Biochemist: Which surface does the nanobody cover on our target, a helix-turn-helix domain-containing protein?

Structural biologist: A mostly helical one, where aromatic side chains sit among charged and polar ones. Every structure and binding change we discuss is a computed prediction, not an observation.

Biochemist: Here are the sequences, each numbered sequentially, without an antibody numbering scheme.

Target: MEYKDDDYLTTQQVAEKFSIHAQTVYRRRKAMELFPQFKSGIFMNGRRFRYKEIRDFMQFVNTPEYKQELKKRQSVIK

Starting nanobody: QVQLQESGGGLVQAGGSLRLSCAASGSTNSDQPWGWYRQAPGKQREFVAISFISTPVLAGSVKGRFTISRDNAKNTVYLQMNSLEPEDTAVYYCNVRLGGVQYWGQGTQVTVSA

A model of the two together, with the target as the first chain:
Amino acid sequence: MEYKDDDYLTTQQVAEKFSIHAQTVYRRRKAMELFPQFKSGIFMNGRRFRYKEIRDFMQFVNTPEYKQELKKRQSVIK
Amino acid sequence: QVQLQESGGGLVQAGGSLRLSCAASGSTNSDQPWGWYRQAPGKQREFVAISFISTPVLAGSVKGRFTISRDNAKNTVYLQMNSLEPEDTAVYYCNVRLGGVQYWGQGTQVTVSA
């Protein structure tokens, strides 16, 4: 299914679009909350995702910089 | 295939601003991640910023001071650097990721004096 930038997706729609399990969508949402530019795409307490942010986040997770930045941000919080 | 040309580096006093540009020639599209890295003397190259299709990511160390933007019509990415500190002194490199291959510019020197 093809989505547009400002479409809002449920967890199930994200899971289907990116061929991942719902538990993986939950982990992606938790990680997105550590990146302000991606956090702005999370709505309804994590029950809706704006397509452009989740699409771009799925690209970001495939880079080495993702793990480096995630680790840094997790250590600052805790 | 892709050639990157950086510009905008120089000497600036602490608290000042610089705007770096990186123009690409060759085959490009709007889907490629474009980014900036930097390397200070005696340190490893570090990530500064990446622009995905619609969403920028900045390293925590430059959050709130730097912004990255793209002008796809000009095949150019920009790094706006504000509130510069001496610790920002480095050679700044432009990077593009195309087909699993990274292309690098030759670097532009940024020097921030106290």

How do they meet?

Structural biologist: Mainly through CDR2. The binder's Phe52 and Val57 lie against the target's Phe60, while its Ser54 and Thr55 hydrogen-bond to the target's Asp56. Framework Tyr37 and CDR3's Arg97 both engage the target's Glu65. Each candidate is compared with its parent, the best design so far.

Biochemist: If D31L, I53E, L58K and R97L go in, is the complex more or less stable?

Structural biologist: Much less stable, by prediction, with no reliable pose. Leucine cannot keep Arg97's salt bridge to the target's Glu65, but any of these replacements could contribute.

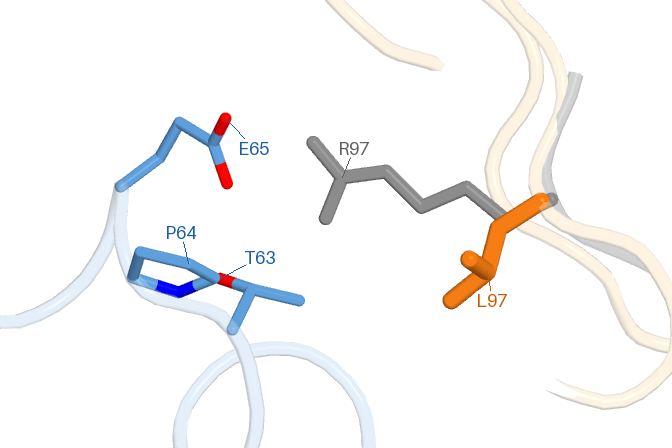
R97L, overlaid on the parent's pose near target Thr63, Pro64 and Glu65, with the old side chain gray, the new one orange and target residues blue. Throughout, dashed lines are the polar contacts of just the one model drawn; a bond that most other predictions lack is treated as absent in the text.

Biochemist: Would swapping the parent for the I53T, S54G candidate improve our hit?

Structural biologist: No, it is a predicted setback. Thr53 still rests on the target's Arg55. Gly54 keeps the backbone hydrogen bond to the target's Asp56 but loses serine's bond to Arg55 and its contact with Lys52. The binder's Ile50 and Phe52 also lose some packing. I suspect the missing serine side chain.

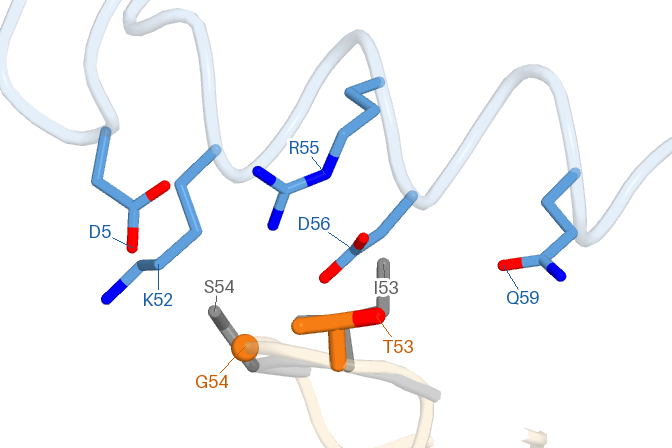
S54G and I53T near target Lys52, Arg55 and Asp56.

Biochemist: Do I50A, I53L and P56I reduce affinity?

Structural biologist: Yes, predicted affinity drops sharply, and no dependable pose emerges. Alanine shortens a side chain that meets the target's Glu65, leucine reshapes the contact with its Arg55, and removing proline may loosen CDR2. Their effects cannot be separated.

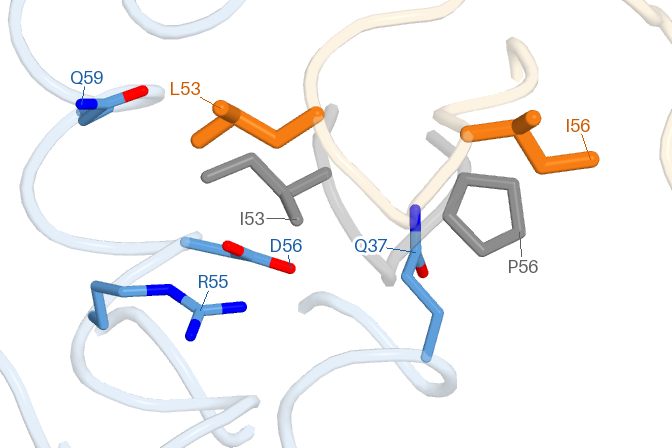
I53L and P56I near target Gln37, Arg55 and Asp56.

Biochemist: What happens to stability with F52V, I53W, S54R and A59K?

Structural biologist: It is modelled as far lower, with the placement uncertain. Valine may be too short to cover the target's Asp56, Gln59, Phe60 and Thr63 as Phe52 does. Arg54 also brings positive charge toward the target's Lys52 and Arg55.

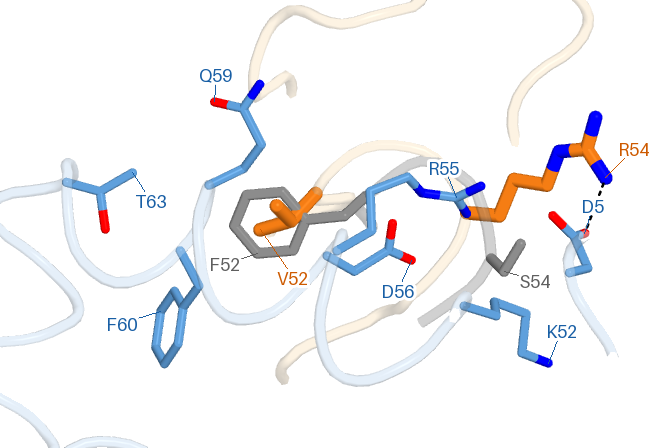
F52V and S54R near target Lys52, Arg55, Asp56 and Phe60.

Biochemist: Would I50R with V57H be an improvement?

Structural biologist: No, a major predicted setback, without a credible pose. The parent's Val57 nestles against the target's Phe38 and Phe60, which may not suit a larger, polar histidine. Arginine at binder position 50 could in principle pair with the target's Glu65, but nothing here supports that.

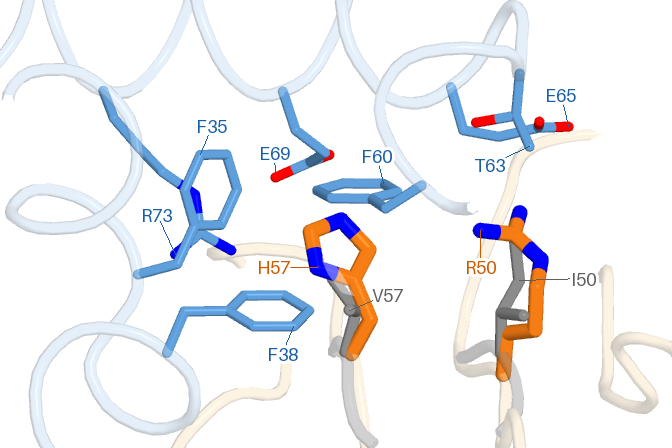
I50R and V57H, overlaid on the parent's pose near target Phe38, Phe60 and Glu65.

Biochemist: Do D31E, F52Y, I53V and S54N cost us affinity?

Structural biologist: Yes, a great deal is the expectation, and the binder has no clear placement. Tyrosine adds a hydroxyl near the target's Phe60, and asparagine enlarges the serine that bonds to its Arg55. Either might interfere, though neither is tested alone.

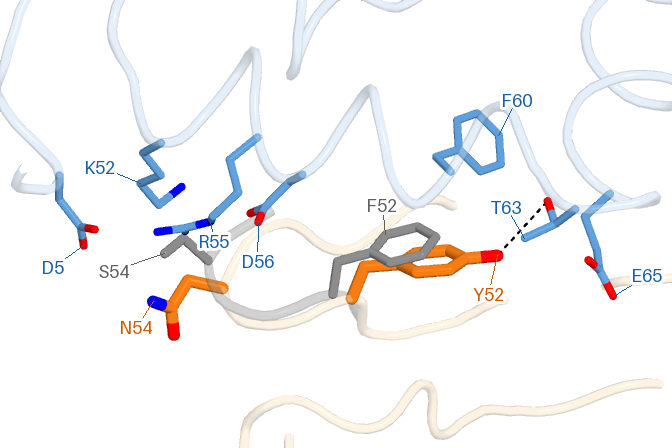
F52Y and S54N near target Arg55, Asp56 and Phe60.

Biochemist: With S54Y, P56D, L58H and R97L, is the complex more or less stable?

Structural biologist: Less stable, as computed. Tyr54 lies against the target's Lys52 and Glu53 but lacks the hydrogen bond to Arg55. His58 loses the backbone bond to the target's Arg73, and Leu97 the salt bridge to Glu65. The binder's Asp56 gains a backbone bond to the target's Gln37, apparently too little compensation.

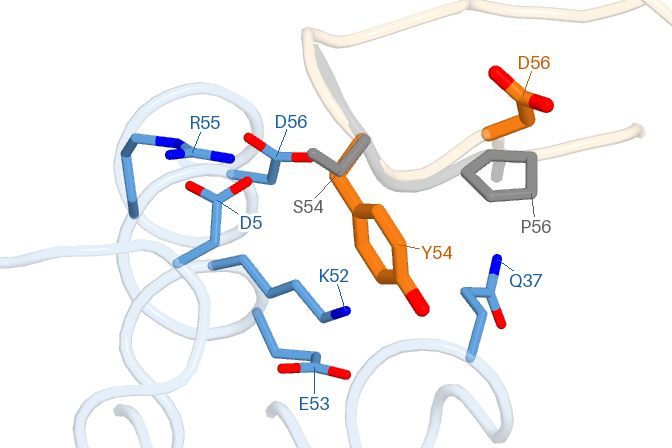
S54Y and P56D near target Gln37, Lys52, Glu53 and Arg55.

Biochemist: Should we trade the parent for S54N with T55E?

Structural biologist: No, the prediction is a severe setback with no trustworthy pose. The parent's Thr55 fits against the target's Gln37 and Phe38 and hydrogen-bonds to its Asp56. Glutamate would put like charges together there, a plausible problem alongside the loss of Ser54.

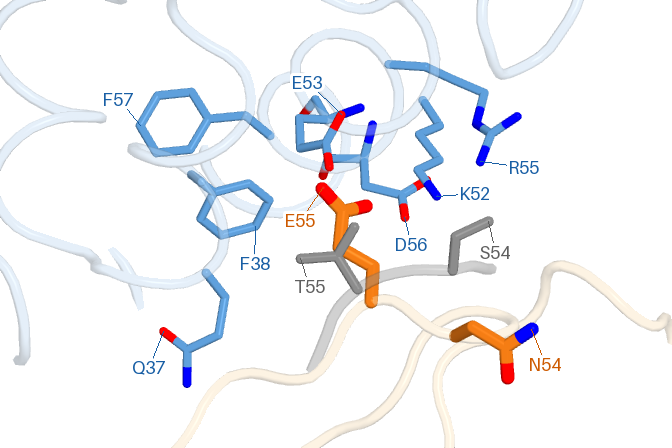
T55E and S54N, overlaid on the parent's pose near target Phe38, Arg55 and Asp56.

Biochemist: Does I53W plus V57Y weaken binding?

Structural biologist: Yes, predicted binding weakens greatly, and the pose is unresolved. Tyrosine might seem a natural partner for the target's Phe38 and Phe60, but a space that fits valine may not hold a ring. Tryptophan adds further bulk beside the target's Arg55.

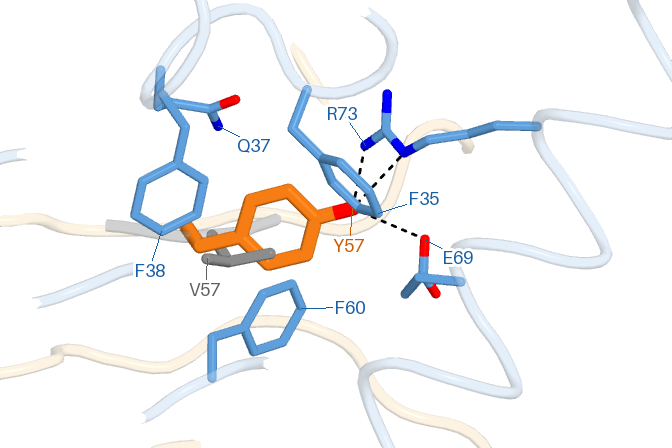
V57Y near target Phe35, Phe38 and Phe60.

Biochemist: How stable is the complex with D31N, T55Y, A59H and R97H?

Structural biologist: Far less stable in the prediction, which settles on no pose. Tyr55 may crowd the target's Phe38 and Asp56, while the shorter, mostly neutral His97 is unlikely to keep the salt bridge to its Glu65.

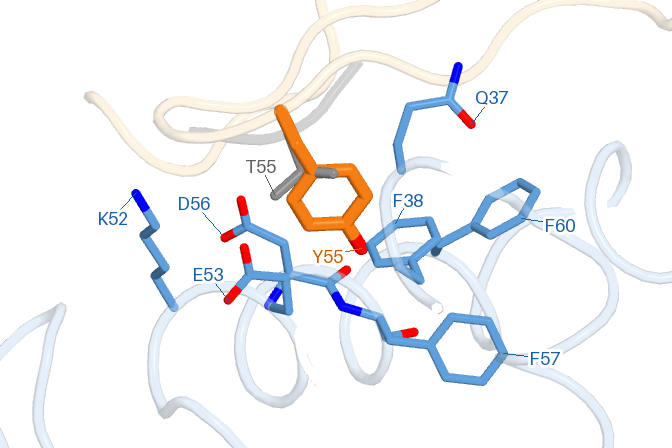
T55Y, overlaid on the parent's pose near target Gln37, Phe38 and Asp56.

Biochemist: Would S54H with R97D advance our hit?

Structural biologist: No, it is computed to be a large step back, with no convincing pose. Aspartate reverses the charge facing the target's Glu65, and histidine puts a ring where serine bonds to its Arg55. Both are plausible causes.

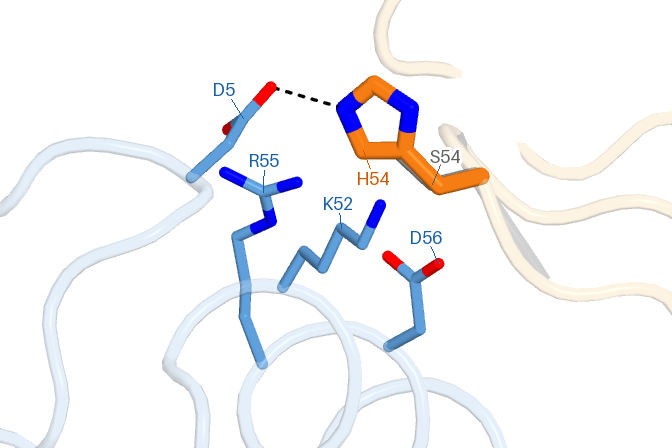
S54H near target Lys52, Arg55 and Asp56.

Biochemist: Do D31S and I53V reduce affinity?

Structural biologist: No, predicted affinity increases, and this candidate becomes the parent. Ser31 in CDR1 only grazes the target's Gln59, as aspartate does, and Val53 keeps isoleucine's contact with the target's Arg55. The binder's Ile50 even loses its packing on Glu65, so the contacts do not explain the gain.

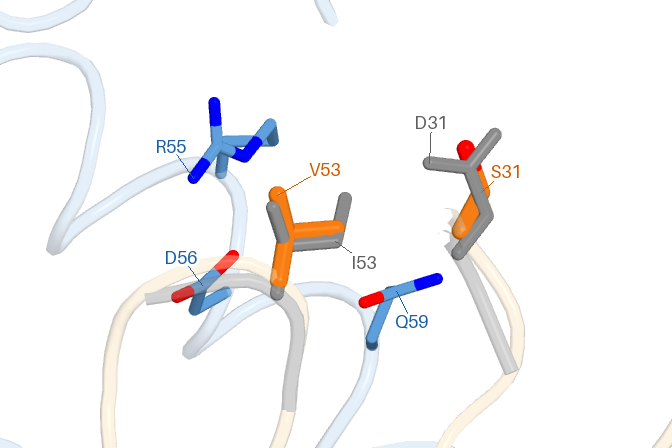
I53V and D31S near target Arg55, Asp56 and Gln59.

Biochemist: If V53D, S54Y and P56N go into that parent, is the complex more or less stable?

Structural biologist: Less stable, according to the prediction. Asp53 forms a salt bridge with the target's Arg55, and Asn56 a backbone hydrogen bond with its Gln37. But Tyr54 again gives up serine's bond to Arg55 while lying against Lys52 and Glu53. A new salt bridge does not guarantee a net gain.

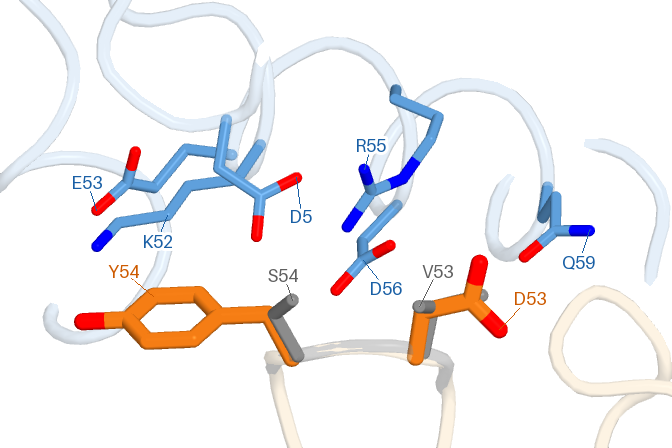
S54Y and V53D near target Lys52, Glu53 and Arg55.

Biochemist: Would swapping in I50V, F52L, V53T and P56T improve our hit?

Structural biologist: Yes, a predicted improvement, and all four carry forward. Val50 now packs against the target's Phe60, and Leu52 reaches its Phe38 while still covering Asp56, Gln59 and Phe60. Thr53 stays on the target's Arg55 and adds side-chain and backbone hydrogen bonds to Gln59. Thr56 makes a backbone bond to the target's Gln37.

Elsewhere, the binder's Pro33 meets the target's Thr63, and Arg97 bonds to the backbone of its Asn62. Ser54 gains a bond to the target's Asp56 and leaves Lys52, while Thr55 loses its side-chain bond to Asp56 and its packing on Gln37. I infer that the loop fits better as a whole, but no single replacement can take the credit.

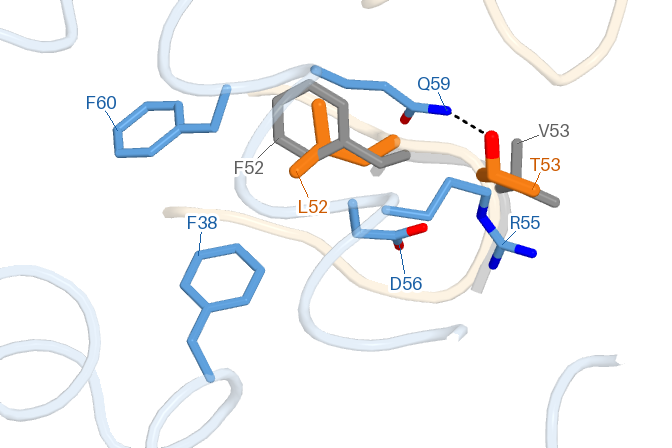
F52L and V53T near target Phe38, Arg55, Gln59 and Phe60.

Biochemist: Do T53I and T56P, both returns to starting residues, reduce affinity?

Structural biologist: Yes, modelled affinity falls steeply. Ile53 touches the target's Arg55 and Gln59 and keeps the backbone bond to Gln59, but has no hydroxyl for the side-chain bond. Pro56 retains the backbone bond to the target's Gln37, and the binder's Thr55 recovers its lost contacts. The missing hydroxyl may matter, though the contacts hardly account for so large a drop.

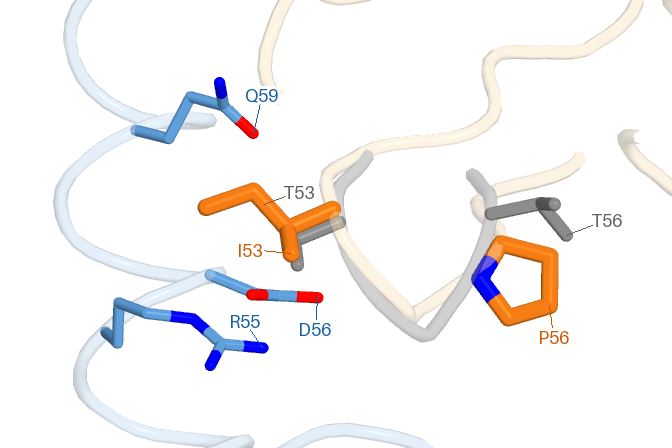
T53I and T56P near target Arg55, Asp56 and Gln59.

Biochemist: Do L52F, T53N, R97G and Q102V leave the complex more or less stable?

Structural biologist: Much less stable is the prediction, with no firm pose. Phenylalanine may no longer suit the remodelled CDR2, and asparagine may not reproduce threonine's bonding to the target's Gln59. Glycine removes the side chain that reaches the target's Asn62, whereas Gln102 only brushes its Pro64.

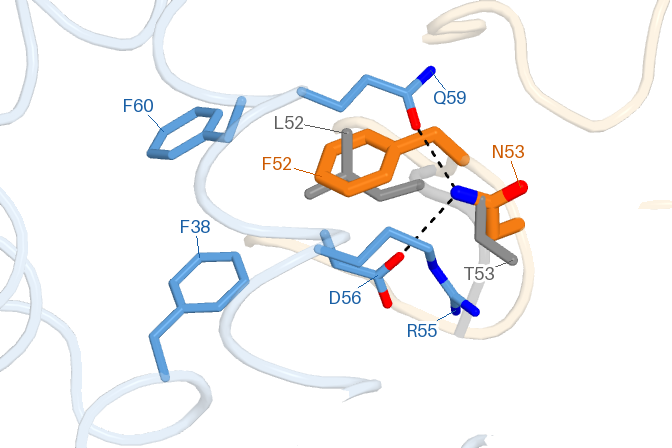
L52F and T53N near target Phe38, Gln59 and Phe60.

Biochemist: Would trading the parent for T55V, R97Q and Q102K help?

Structural biologist: Yes, it is a computed improvement and becomes the parent. Val55 keeps the contacts with the target's Phe38 and Asp56, including the backbone bond, and adds packing on Gln37. Threonine's hydroxyl has no bond to the target in the previous parent, so a nonpolar group of similar size plausibly suits.

In CDR3, Gln97 keeps the bond to the target's Asn62 backbone and adds contact with Thr63, while Lys102 lies on Pro64 and forms a salt bridge with Glu65. The binder's Thr53 gains a backbone bond to the target's Asp56, and Ser54 trades its side-chain bond to Asp56 for contact with Lys52. The credit belongs to the set.

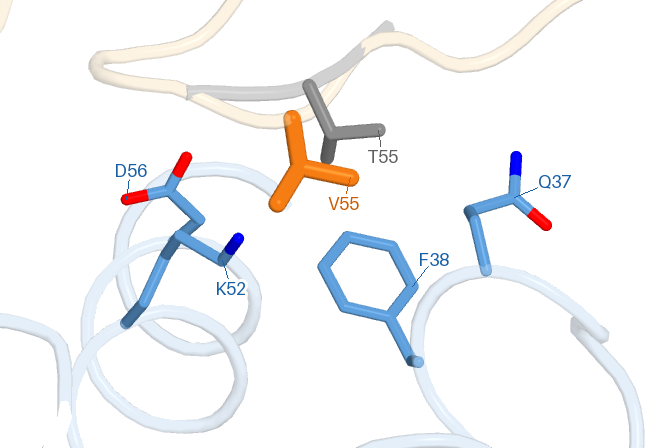
T55V near target Gln37, Phe38 and Asp56.

Biochemist: Do S54W, V57L and L58Y lower affinity?

Structural biologist: Yes, expected affinity is far lower, and no pose is well supported. Tryptophan cannot mimic serine's compact bonding to the target's Arg55, and even leucine may overfill the space by its Phe38 and Phe60. Leu58 makes only glancing contacts, so tyrosine's effect is hard to judge.

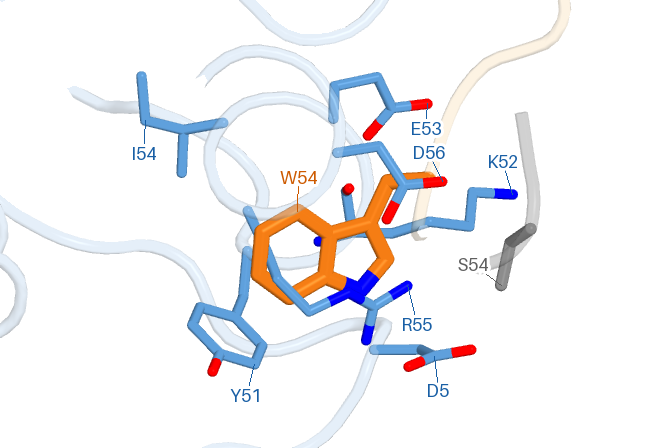
S54W, overlaid on the parent's pose near target Lys52, Arg55 and Asp56.

Biochemist: Which design is best overall?

Structural biologist: The one carrying D31S, I50V, F52L, I53T, T55V, P56T, R97Q and Q102K. It is predicted to bind far better than the start, with a confidently modelled interface.

Final nanobody: QVQLQESGGGLVQAGGSLRLSCAASGSTNSSQPWGWYRQAPGKQREFVAVSLTSVTVLAGSVKGRFTISRDNAKNTVYLQMNSLEPEDTAVYYCNVQLGGVKYWGQGTQVTVSA

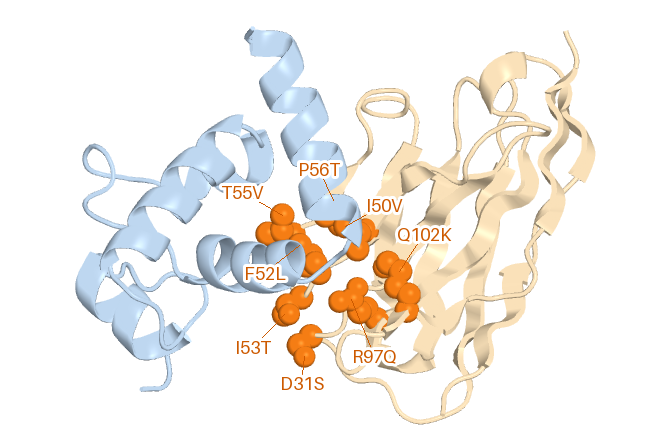
The whole final complex, with the target pale blue, the binder pale orange and side chains that differ from the start as orange spheres.

Biochemist: So what does this target want from a binder?

Structural biologist: The predictions favor a compact CDR2, with the binder's Val50, Leu52, Val55 and Val57 covering the target's Phe38 and Phe60. Small hydroxyl side chains suit the polar edge, Thr53 bonding to the target's Gln59 and Ser54 to its Arg55, while the loop's backbone engages the target's Asp56 and Gln37.

Around the target's Glu65, they favor framework Tyr37 and Phe47, with a positive side chain such as Lys102 nearby and a polar Gln97 reaching the target's Asn62 backbone.

Avoid bulk or negative charge at binder position 55, acid at 97, and replacing Ser54 or Val57, since every candidate that does so is predicted to fare worse. All those replacements come with others, so these are patterns, not isolated effects.